# Mutational analysis of a minibinder against an SMI1/KNR4 family protein

The target is an SMI1/KNR4 family protein from the Terrabacteria group.

Target sequence: MKEILDKLKKQGEMLFKAGATEEEILLWENNNIALPKQYTEWLRLSDGGDLFLPAGLQLYGVSHKPIIDIDDDDRPDDSFVVIGALASGDPIVCRKDSETICIYNHEAGVIEVDEVYDDFKSFLNDLKGILGE

Starting binder sequence: MSSEEDRYLFLSYFEAWAKIYLKRARRRNGGKPLSEEQVAEVVREAYEDAVPHFRKNYHLIRAQYREYLGQ

The two are predicted to dock like this:
């Protein structure tokens, strides 16, 4: 996971928040749902952040909510947990008991088939593709 | 200074919206290149949607960018 973070620092303008403690992650999960394991690995390195500034994407943290949030009308159904957002207002989401990371096309109200990632590492490795580059 | 920053932030947001909209339009076009007319229509749509988002979130977008610059 740290290799991916170090690689991202070289790819653009990034603001990574300090990592969360295991206790902070467990507290969040106890009050909400179990998070994807690779996403919790990431949270220990960066508890939220802004990637490809000024208009790339935001990742949420367990103890830090990003300043710019998505509209309530742009959220998917309750089976999804929002863990971030693209500058286009599209939520980055996951589901309970799944490592899958998805982009919710808020304009069309669907998850696009080519915007589904098997795990958080796969998602992080394709951020430029996700941003339409 | 501030107007140059505002222009940069807006153009960055507009570009971000346009890239996403064009990616999705190309997918709906079977992965084939879009015509010039199709590109213009998609980019216009992205502009129309990006403007209200940027205006609504302007102060937050600016604050986030200034936090980055102060790193």
């Amino acid at each position: 996971m740290k290799e991916i973070l170090d690689k991202l620092k070289k790819q653009g303008e990034m603001l990574f928040k300090a990592g969360a403690t295991e206790e902070e992650i467990l507290l969040w999960e106890n009050n909400n749902i179990a998070l994807p394991k690779q996403y919790t690995e990431w949270l220990r390195l960066s508890d939220g952040g802004d990637l490809f500034l000024p208009a790339g994407l935001q990742l949420y943290g367990v103890s830090h909510k990003p300043i710019i949030d998505i509209d309530d009308d742009d959220r998917p159904d309750d089976s999804f947990v929002v863990i971030g957002a693209l500058a286009s207002g599209d939520p980055i989401v996951c589901r309970k008991d799944s490592e899958t990371i998805c982009i919710y096309n808020h304009e069309a109200g669907v998850i696009e088939v080519d915007e589904v990632y098997d795990d958080f590492k796969s998602f992080l490795n394709d951020l430029k593709g996700i941003l339409g580059e | 200074m501030s107007s140059e920053e505002d222009r940069y932030l807006f153009l960055s947001y507009f570009e971000a919206w346009a890239k996403i909209y064009l990616k999705r339009a190309r997918r709906r076009n079977g992965g084939k290149p879009l015509s010039e007319e199709q590109v213009a229509e998609v980019v216009r749509e992205a502009y129309e949607d990006a403007v209200p988002h940027f205006r609504k979130n302007y102060h937050l977008i600016r604050a986030q960018y200034r936090e980055y610059l102060g790193q």

All structures and outcomes here are computed predictions rather than measurements, and real binding may differ.

## 1. I61W

The I61W mutant ranks lower than the starting design, which remains the template. In the binder's second helix, Ile61 rests against target Ile68. Tryptophan keeps this contact and reaches target Ala87, but binder Leu60 loses its own contact with Ile68, suggesting that the bulky indole disturbs neighbouring packing.

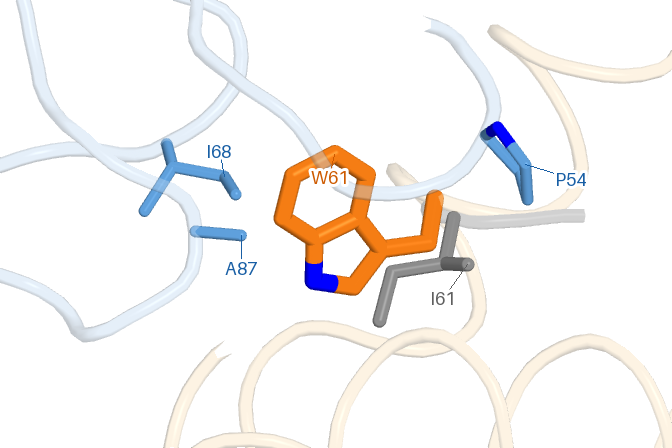
I61W is shown with the old side chain in gray, the new one in orange, and target Pro54, Ile68 and Ala87 in blue. Only one of the repeated predictions is pictured each time, with dashes for its possible hydrogen bonds; some don't hold up in repeat predictions, and the text doesn't count them.

## 2. Y13V/W17N/Y68I

Predicted affinity falls with Y13V/W17N/Y68I. Binder positions 13 and 17 lose their hydrogen bonds to the backbone of target Pro54 and Ala87, respectively. Isoleucine at 68 still meets target Leu53 but, unlike tyrosine, misses Glu13 and Met14. Smaller side chains probably cover the target less well than the aromatic rings, although the mutations cannot be assessed separately here.

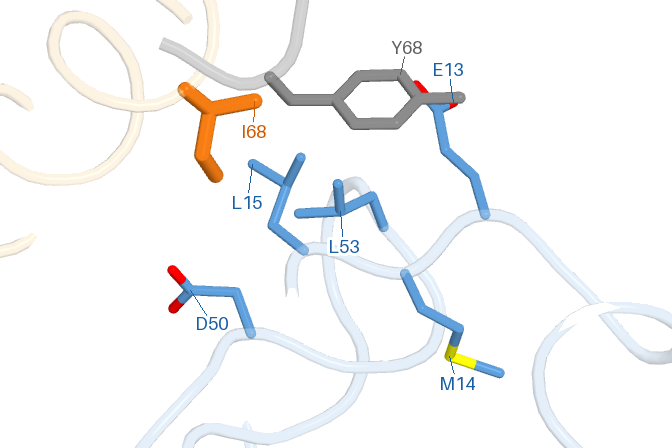
Y68I is shown with target Glu13, Met14 and Leu53.

## 3. Q64R

Q64R ranks better and becomes the template. Binder Gln64, in the second helix, hydrogen-bonds to target Asp50 and lies against Asp50 and Leu53. Arginine preserves the packing, forms a salt bridge with Asp50 and donates a hydrogen bond to the backbone of target Pro54. Its length and positive charge appear well suited to a site offering both a carboxylate and a backbone acceptor.

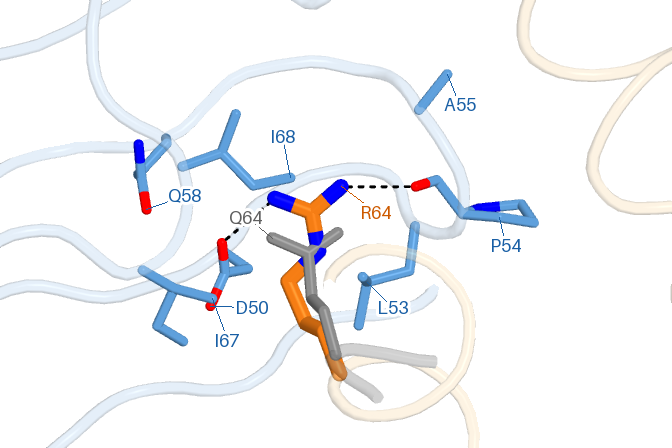
Q64R is shown among target Asp50, Leu53, Pro54 and Ile67.

## 4. R24H/R64D/Y68A

The R24H/R64D/Y68A mutant ranks worse than the new template. In the first helix, histidine at 24 replaces salt bridges to target Asp90 and Glu115 with a hydrogen bond to Asp90. Aspartate at 64 puts a negative charge beside target Asp50, and alanine at 68 cannot reach target Glu13 or Met14. Poorer charge pairing and reduced packing may both contribute.

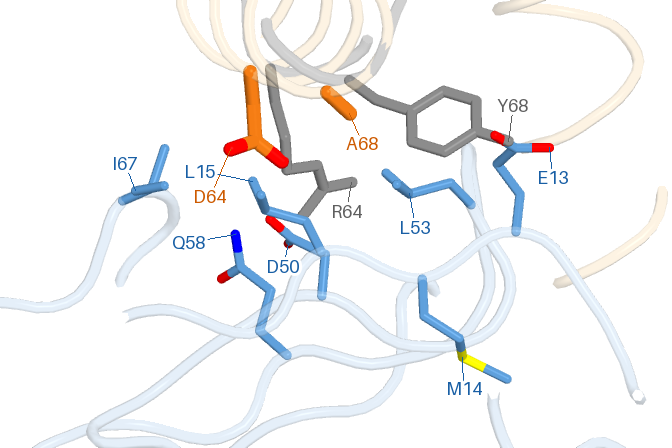
R64D and Y68A appear with target Glu13, Met14, Asp50 and Leu53.

## 5. Y13N/W17F/E67A

Y13N/W17F/E67A leaves the ranking essentially unchanged and is not carried forward. Binder Asn13 only grazes target Ala55 and Ala87, where tyrosine packed, and binder Ala67 scarcely reaches target Leu15. Phenylalanine at 17 stays against target Ser88 but lacks the indole NH that bonds to the Ala87 backbone. The lost interactions seem dispensable, or are offset by binder Ala16 regaining contact with target Ala55.

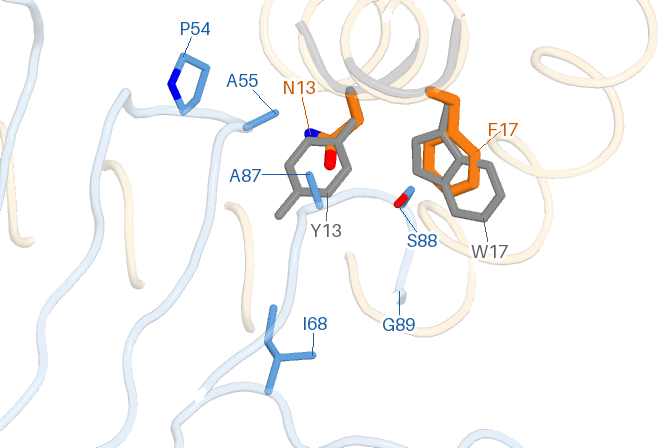
W17F and Y13N are shown near target Ala55, Ala87 and Ser88.

## 6. K56V

With K56V, predicted affinity holds steady and the template is retained. Binder Lys56 forms a salt bridge with target Asp71, whereas valine makes no persistent contact. This ion pair apparently contributes little, as is common when water competes for the charges.

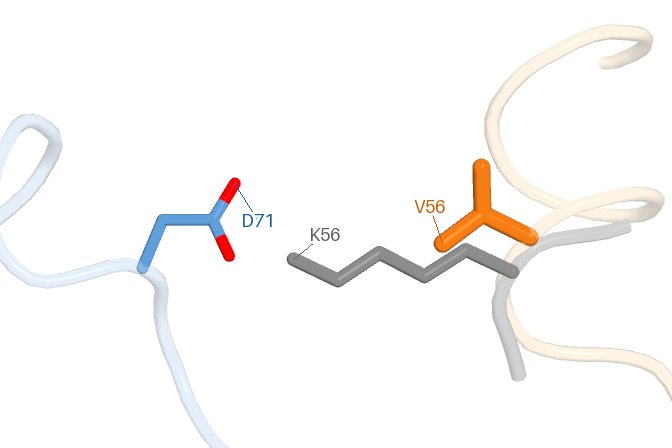
K56V is shown beside target Asp71.

## 7. Y13N/W17F/H53Y/E67A

Y13N/W17F/H53Y/E67A ranks about level with the template and is not adopted. It differs from mutant 5 only at binder position 53, where histidine's hydrogen bond to the backbone of target Ala87 gives way to tyrosine packing against the same residue. The exchange appears roughly neutral in this background.

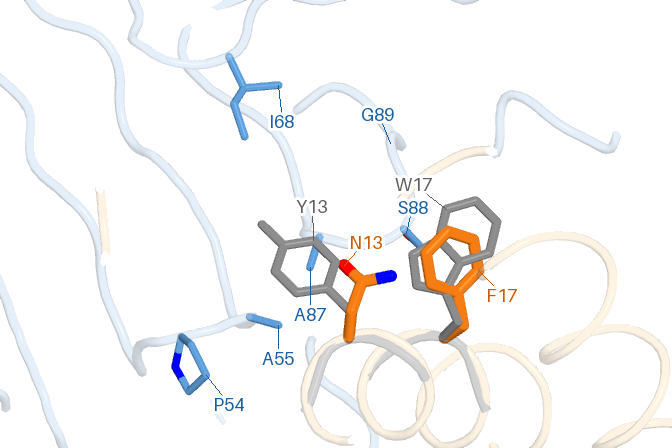
W17F and Y13N are drawn with target Pro54, Ala55, Ala87 and Ser88.

## 8. L60G/R64Q/Q71G

For L60G/R64Q/Q71G, predicted affinity falls. Returning position 64 to glutamine removes the salt bridge to target Asp50 and the backbone bond to Pro54, undoing the favorable change of mutant 3. Glycine at 60 also gives up most of leucine's packing against target Ile67 and Ile68, and may weaken the helix. Binder Gln71 has only marginal contact to lose.

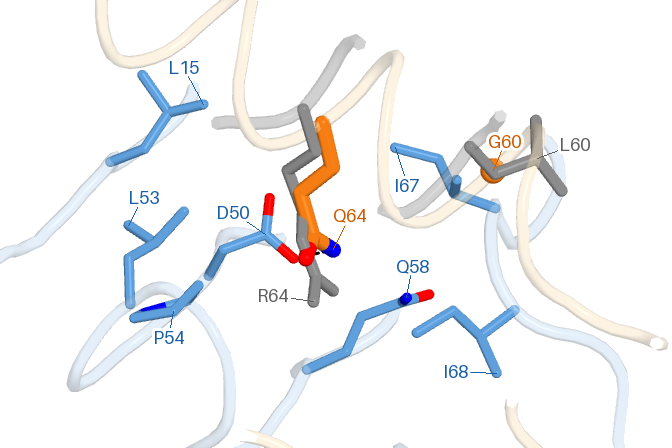
R64Q and L60G appear alongside target Asp50, Pro54, Ile67 and Ile68.

## 9. Y13N/W17F/N57H/E67A

The Y13N/W17F/N57H/E67A mutant ranks much like the template, which stays in place. Relative to mutant 5, only binder position 57 changes, and histidine lies against target Ile68 just as asparagine does. The ring offers no evident advantage here.

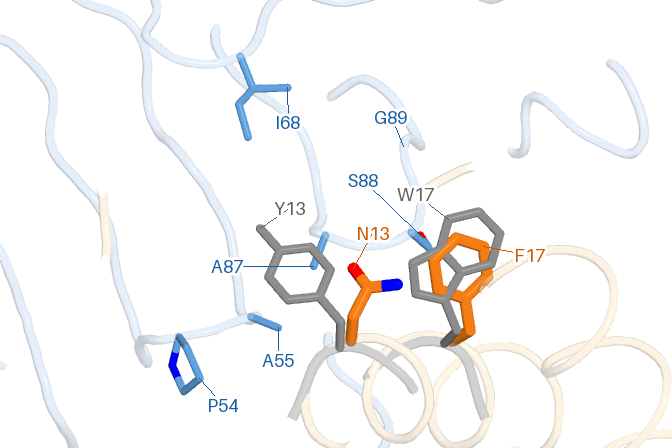
W17F and Y13N are shown with target Ala55, Ile68, Ala87 and Ser88.

## 10. Y68N

Y68N alone ranks lower. Near the end of the second helix, binder Tyr68 spans target Glu13, Met14 and Leu53, while asparagine retains only Leu53. A new hydrogen bond from binder Arg64 to the backbone of target Ala55 does not compensate. This single mutation suggests that the broad ring matters, and that its loss also contributes to the outcomes of mutants 2 and 4.

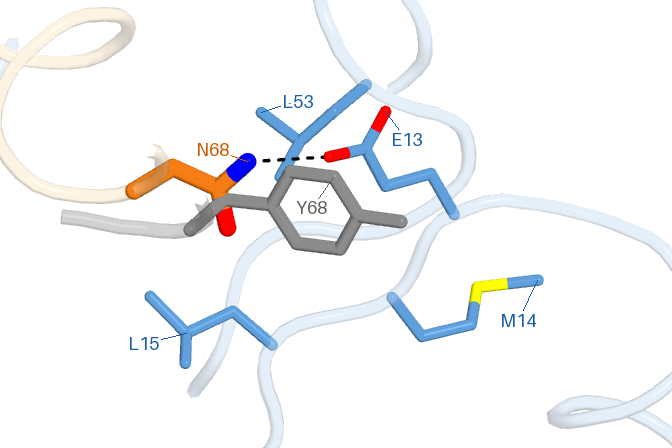
Y68N is shown beside target Glu13, Met14, Leu15 and Leu53.

## 11. R7L/L11N/W17Q

Predicted affinity is about the same for R7L/L11N/W17Q, and the template is kept. Binder positions 7 and 11 have no stable contact with the target before or after mutation. Glutamine at 17 keeps the contact with target Ser88 while losing those with Ala87, again suggesting that tryptophan is not required.

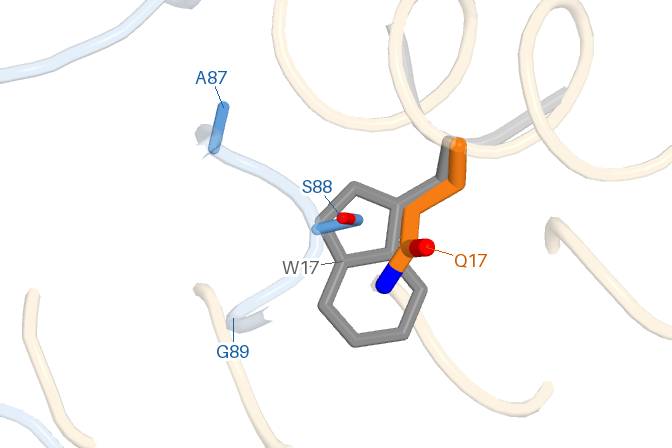
W17Q is drawn near target Ala87, Ser88 and Gly89.

## 12. R64F

The R64F mutant ranks worse. Phenylalanine finds nonpolar partners in target Leu15 and Ile67, but cannot reproduce arginine's salt bridge to Asp50 or its hydrogen bond to Pro54. Binder Leu60 also loses contact with target Ile67. Hydrophobic packing thus seems a poor substitute for the polar interactions at position 64.

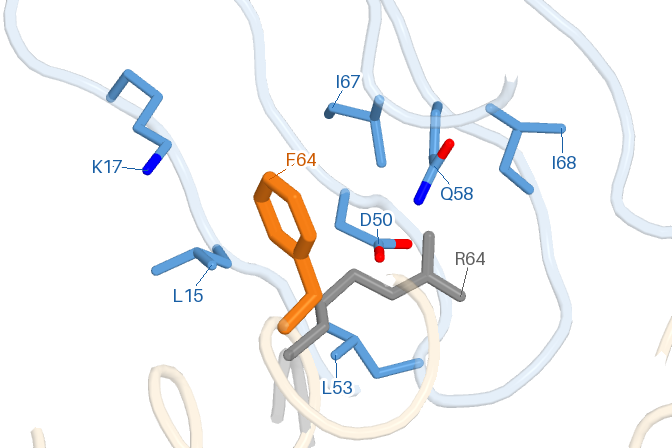
R64F is shown among target Leu15, Asp50, Leu53 and Ile67.

## 13. R24Q/I61T/R64M/Y68R

Predicted affinity falls sharply with R24Q/I61T/R64M/Y68R. The binder can no longer be placed reliably on the target, so its new contacts cannot be interpreted. In the template, binder Arg24 and Arg64 pair with target carboxylates, while Ile61 and Tyr68 supply packing. Removing these together plausibly undermines several parts of the interface at once.

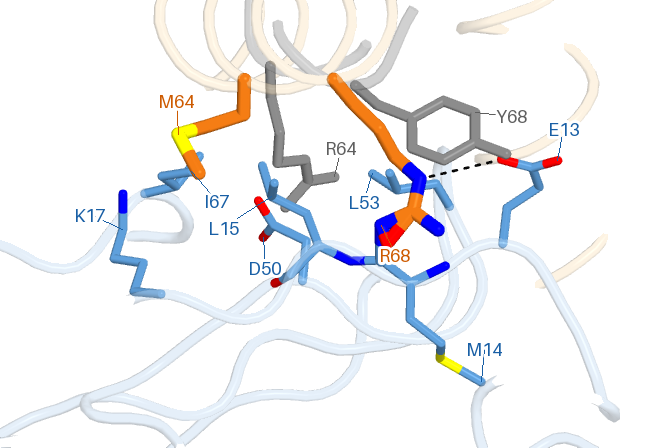
R64M and Y68R are drawn with target Glu13, Met14, Asp50 and Leu53.

## 14. N57H/L60Q/E67M

N57H/L60Q/E67M ranks higher, and all three mutations join Q64R in the template. These second-helix positions keep their partners: 57 meets target Ile68, 60 meets target Ile67 and Ile68, and 67 meets target Leu15. The contacts therefore do not explain the gain. Methionine may suit the nonpolar Leu15 better than glutamate does, but no mutant tests this alone.

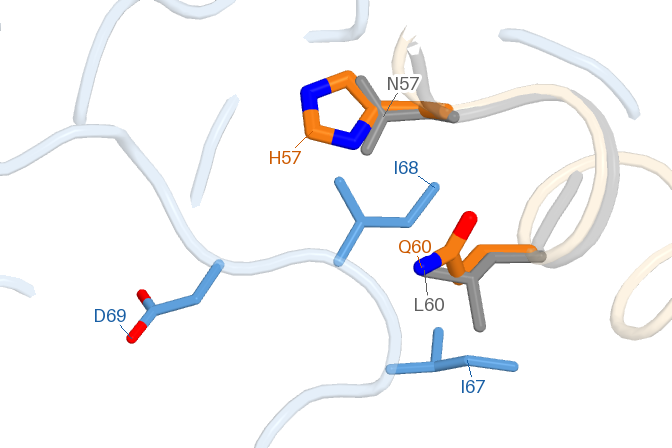
L60Q and N57H appear beside target Ile67, Ile68 and Asp69.

## 15. E45H

E45H makes no appreciable difference to the ranking, so the template is unchanged. Binder Glu45 has no lasting contact, whereas histidine hydrogen-bonds to target Glu107. The added bond is apparently insufficient by itself to raise predicted affinity.

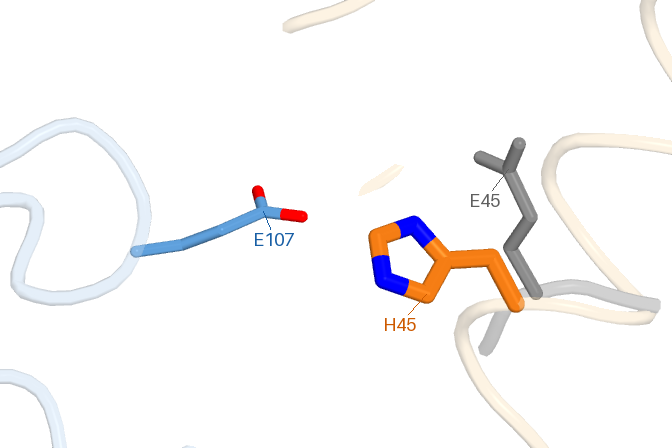
E45H is shown with target Glu107.

## 16. R44E

The R44E mutant ranks on a par with the template and is not retained. Neither side chain at this second-helix position engages the target, which probably explains why the charge reversal is tolerated.

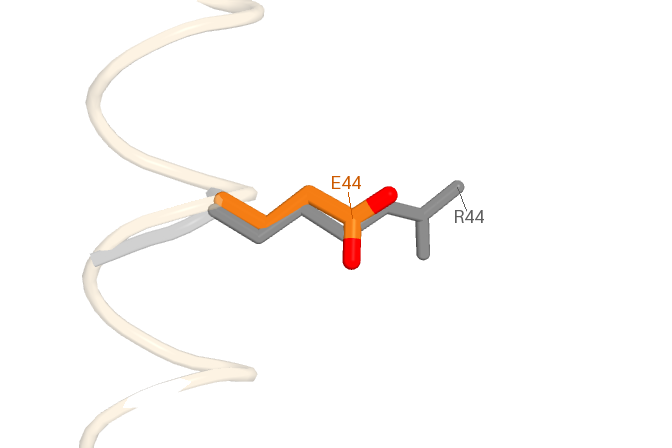
R44E is shown with no target residue close enough to be drawn.

## 17. Y8R/K23M/R64S/Y68F

Y8R/K23M/R64S/Y68F ranks far lower. Position 8 loses its packing against target Pro54, and methionine at 23 forfeits lysine's salt bridge to target Glu115 and backbone bond to Gly129. Serine at 64 offers only a hydrogen bond to target Asp50, while phenylalanine at 68 keeps target Glu13 and Leu53 but misses Met14. The large drop probably reflects accumulated losses along both helices.

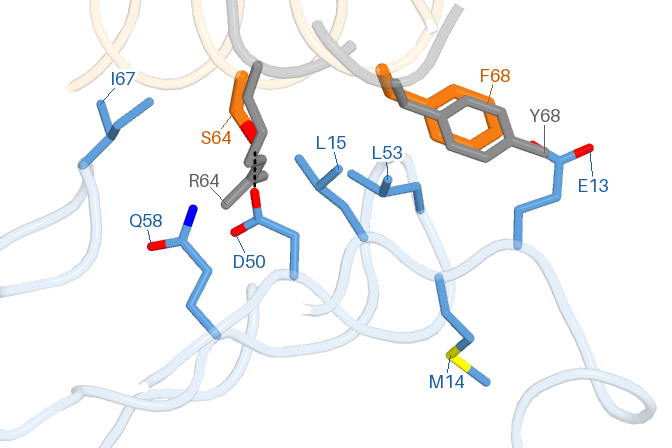
R64S and Y68F are shown among target Glu13, Met14, Asp50 and Leu53.

## 18. W17Y/D49K/H53L/H57N

With W17Y/D49K/H53L/H57N, predicted affinity falls. Lysine at 49 turns a like-charge approach to target Glu107 into a salt bridge, and asparagine at 57 bonds to the backbone of target Asp69. However, positions 17 and 53 both lose their hydrogen bonds to target Ala87, binder Lys19 separates from target Glu133, and binder Arg24 no longer bonds to target Asn105. Mutant 7 tolerates the loss of the Ala87 and Asn105 bonds, so the cause remains uncertain.

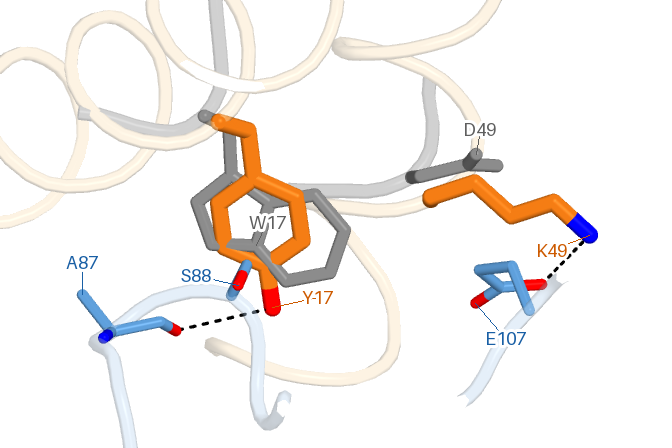
W17Y and D49K appear with target Ala87, Ser88 and Glu107.

## 19. W17F/R26K/K32R/E45H

Predicted affinity rises with W17F/R26K/K32R/E45H, and all four mutations are kept. Binder Phe17 retains target Ser88 while releasing Ala87, and binder His45 gains a hydrogen bond to target Glu107. Neither Lys26 in the binder's first helix nor Arg32 in its loop makes a persistent contact.

Elsewhere, binder Lys23 bonds to the backbone of target Ile130, binder Arg28 pairs with target Glu112, and binder Tyr68 reaches target Leu15. Because E45H is neutral alone and W17F occurs in neutral combinations, the gain may arise from these indirect adjustments, and no single mutation can be credited.

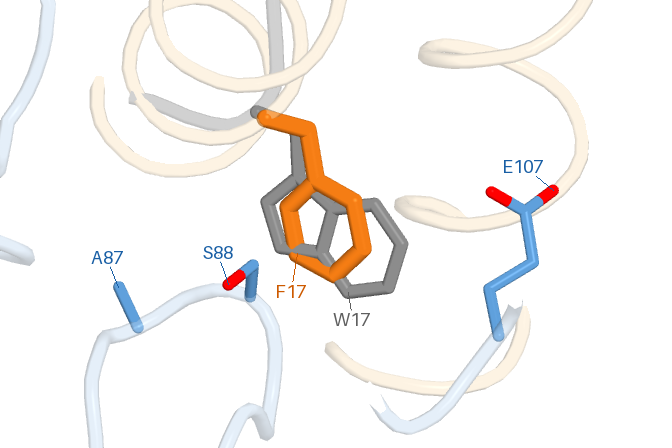
W17F is shown near target Ala87, Ser88 and Glu107.

## Final design and predicted preferences of the target

Mutant 19 is the best design overall. It carries W17F/R26K/K32R/E45H/N57H/L60Q/Q64R/E67M, ranks far better than the starting binder and has a confidently predicted interface.

Final binder sequence: MSSEEDRYLFLSYFEAFAKIYLKRAKRRNGGRPLSEEQVAEVVRHAYEDAVPHFRKHYHQIRARYRMYLGQ

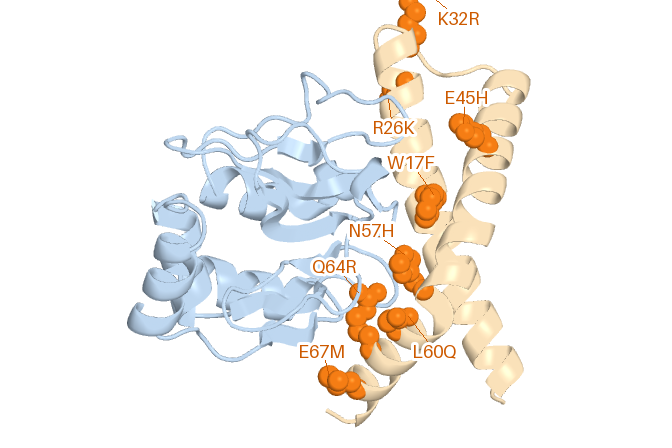
The final complex is shown with the target in pale blue, the binder in pale orange and the side chains that differ from the start as orange spheres.

The predictions most clearly favor arginine at binder position 64, pairing with target Asp50 and the Pro54 backbone, and tyrosine at 68, covering target Glu13, Met14, Leu15 and Leu53. Isoleucine is preferred to the bulkier tryptophan at 61. Each of these preferences is supported by a single mutation. Binder His57, Gln60 and Met67 suit the nearby nonpolar surface, but are favored only as a group.

Along the first helix, the predictions favor long basic side chains facing the target's acidic residues. Binder Lys19, Lys23, Arg24, Arg27 and Arg28 together engage target Asp90, Glu112, Asp114, Glu115 and Glu133, while binder Tyr8, Leu9 and Ile20 supply packing. Support for these positions comes from modelled contacts and, for some, combined mutations. Positions 7, 11, 13, 17, 44 and 56 each accept at least one very different side chain.

The changes to avoid are an acidic or uncharged residue at 64, a small side chain at 68, excess bulk at 61, and the removal of several charge pairs at once. An extra hydrogen bond or salt bridge does not necessarily raise predicted affinity.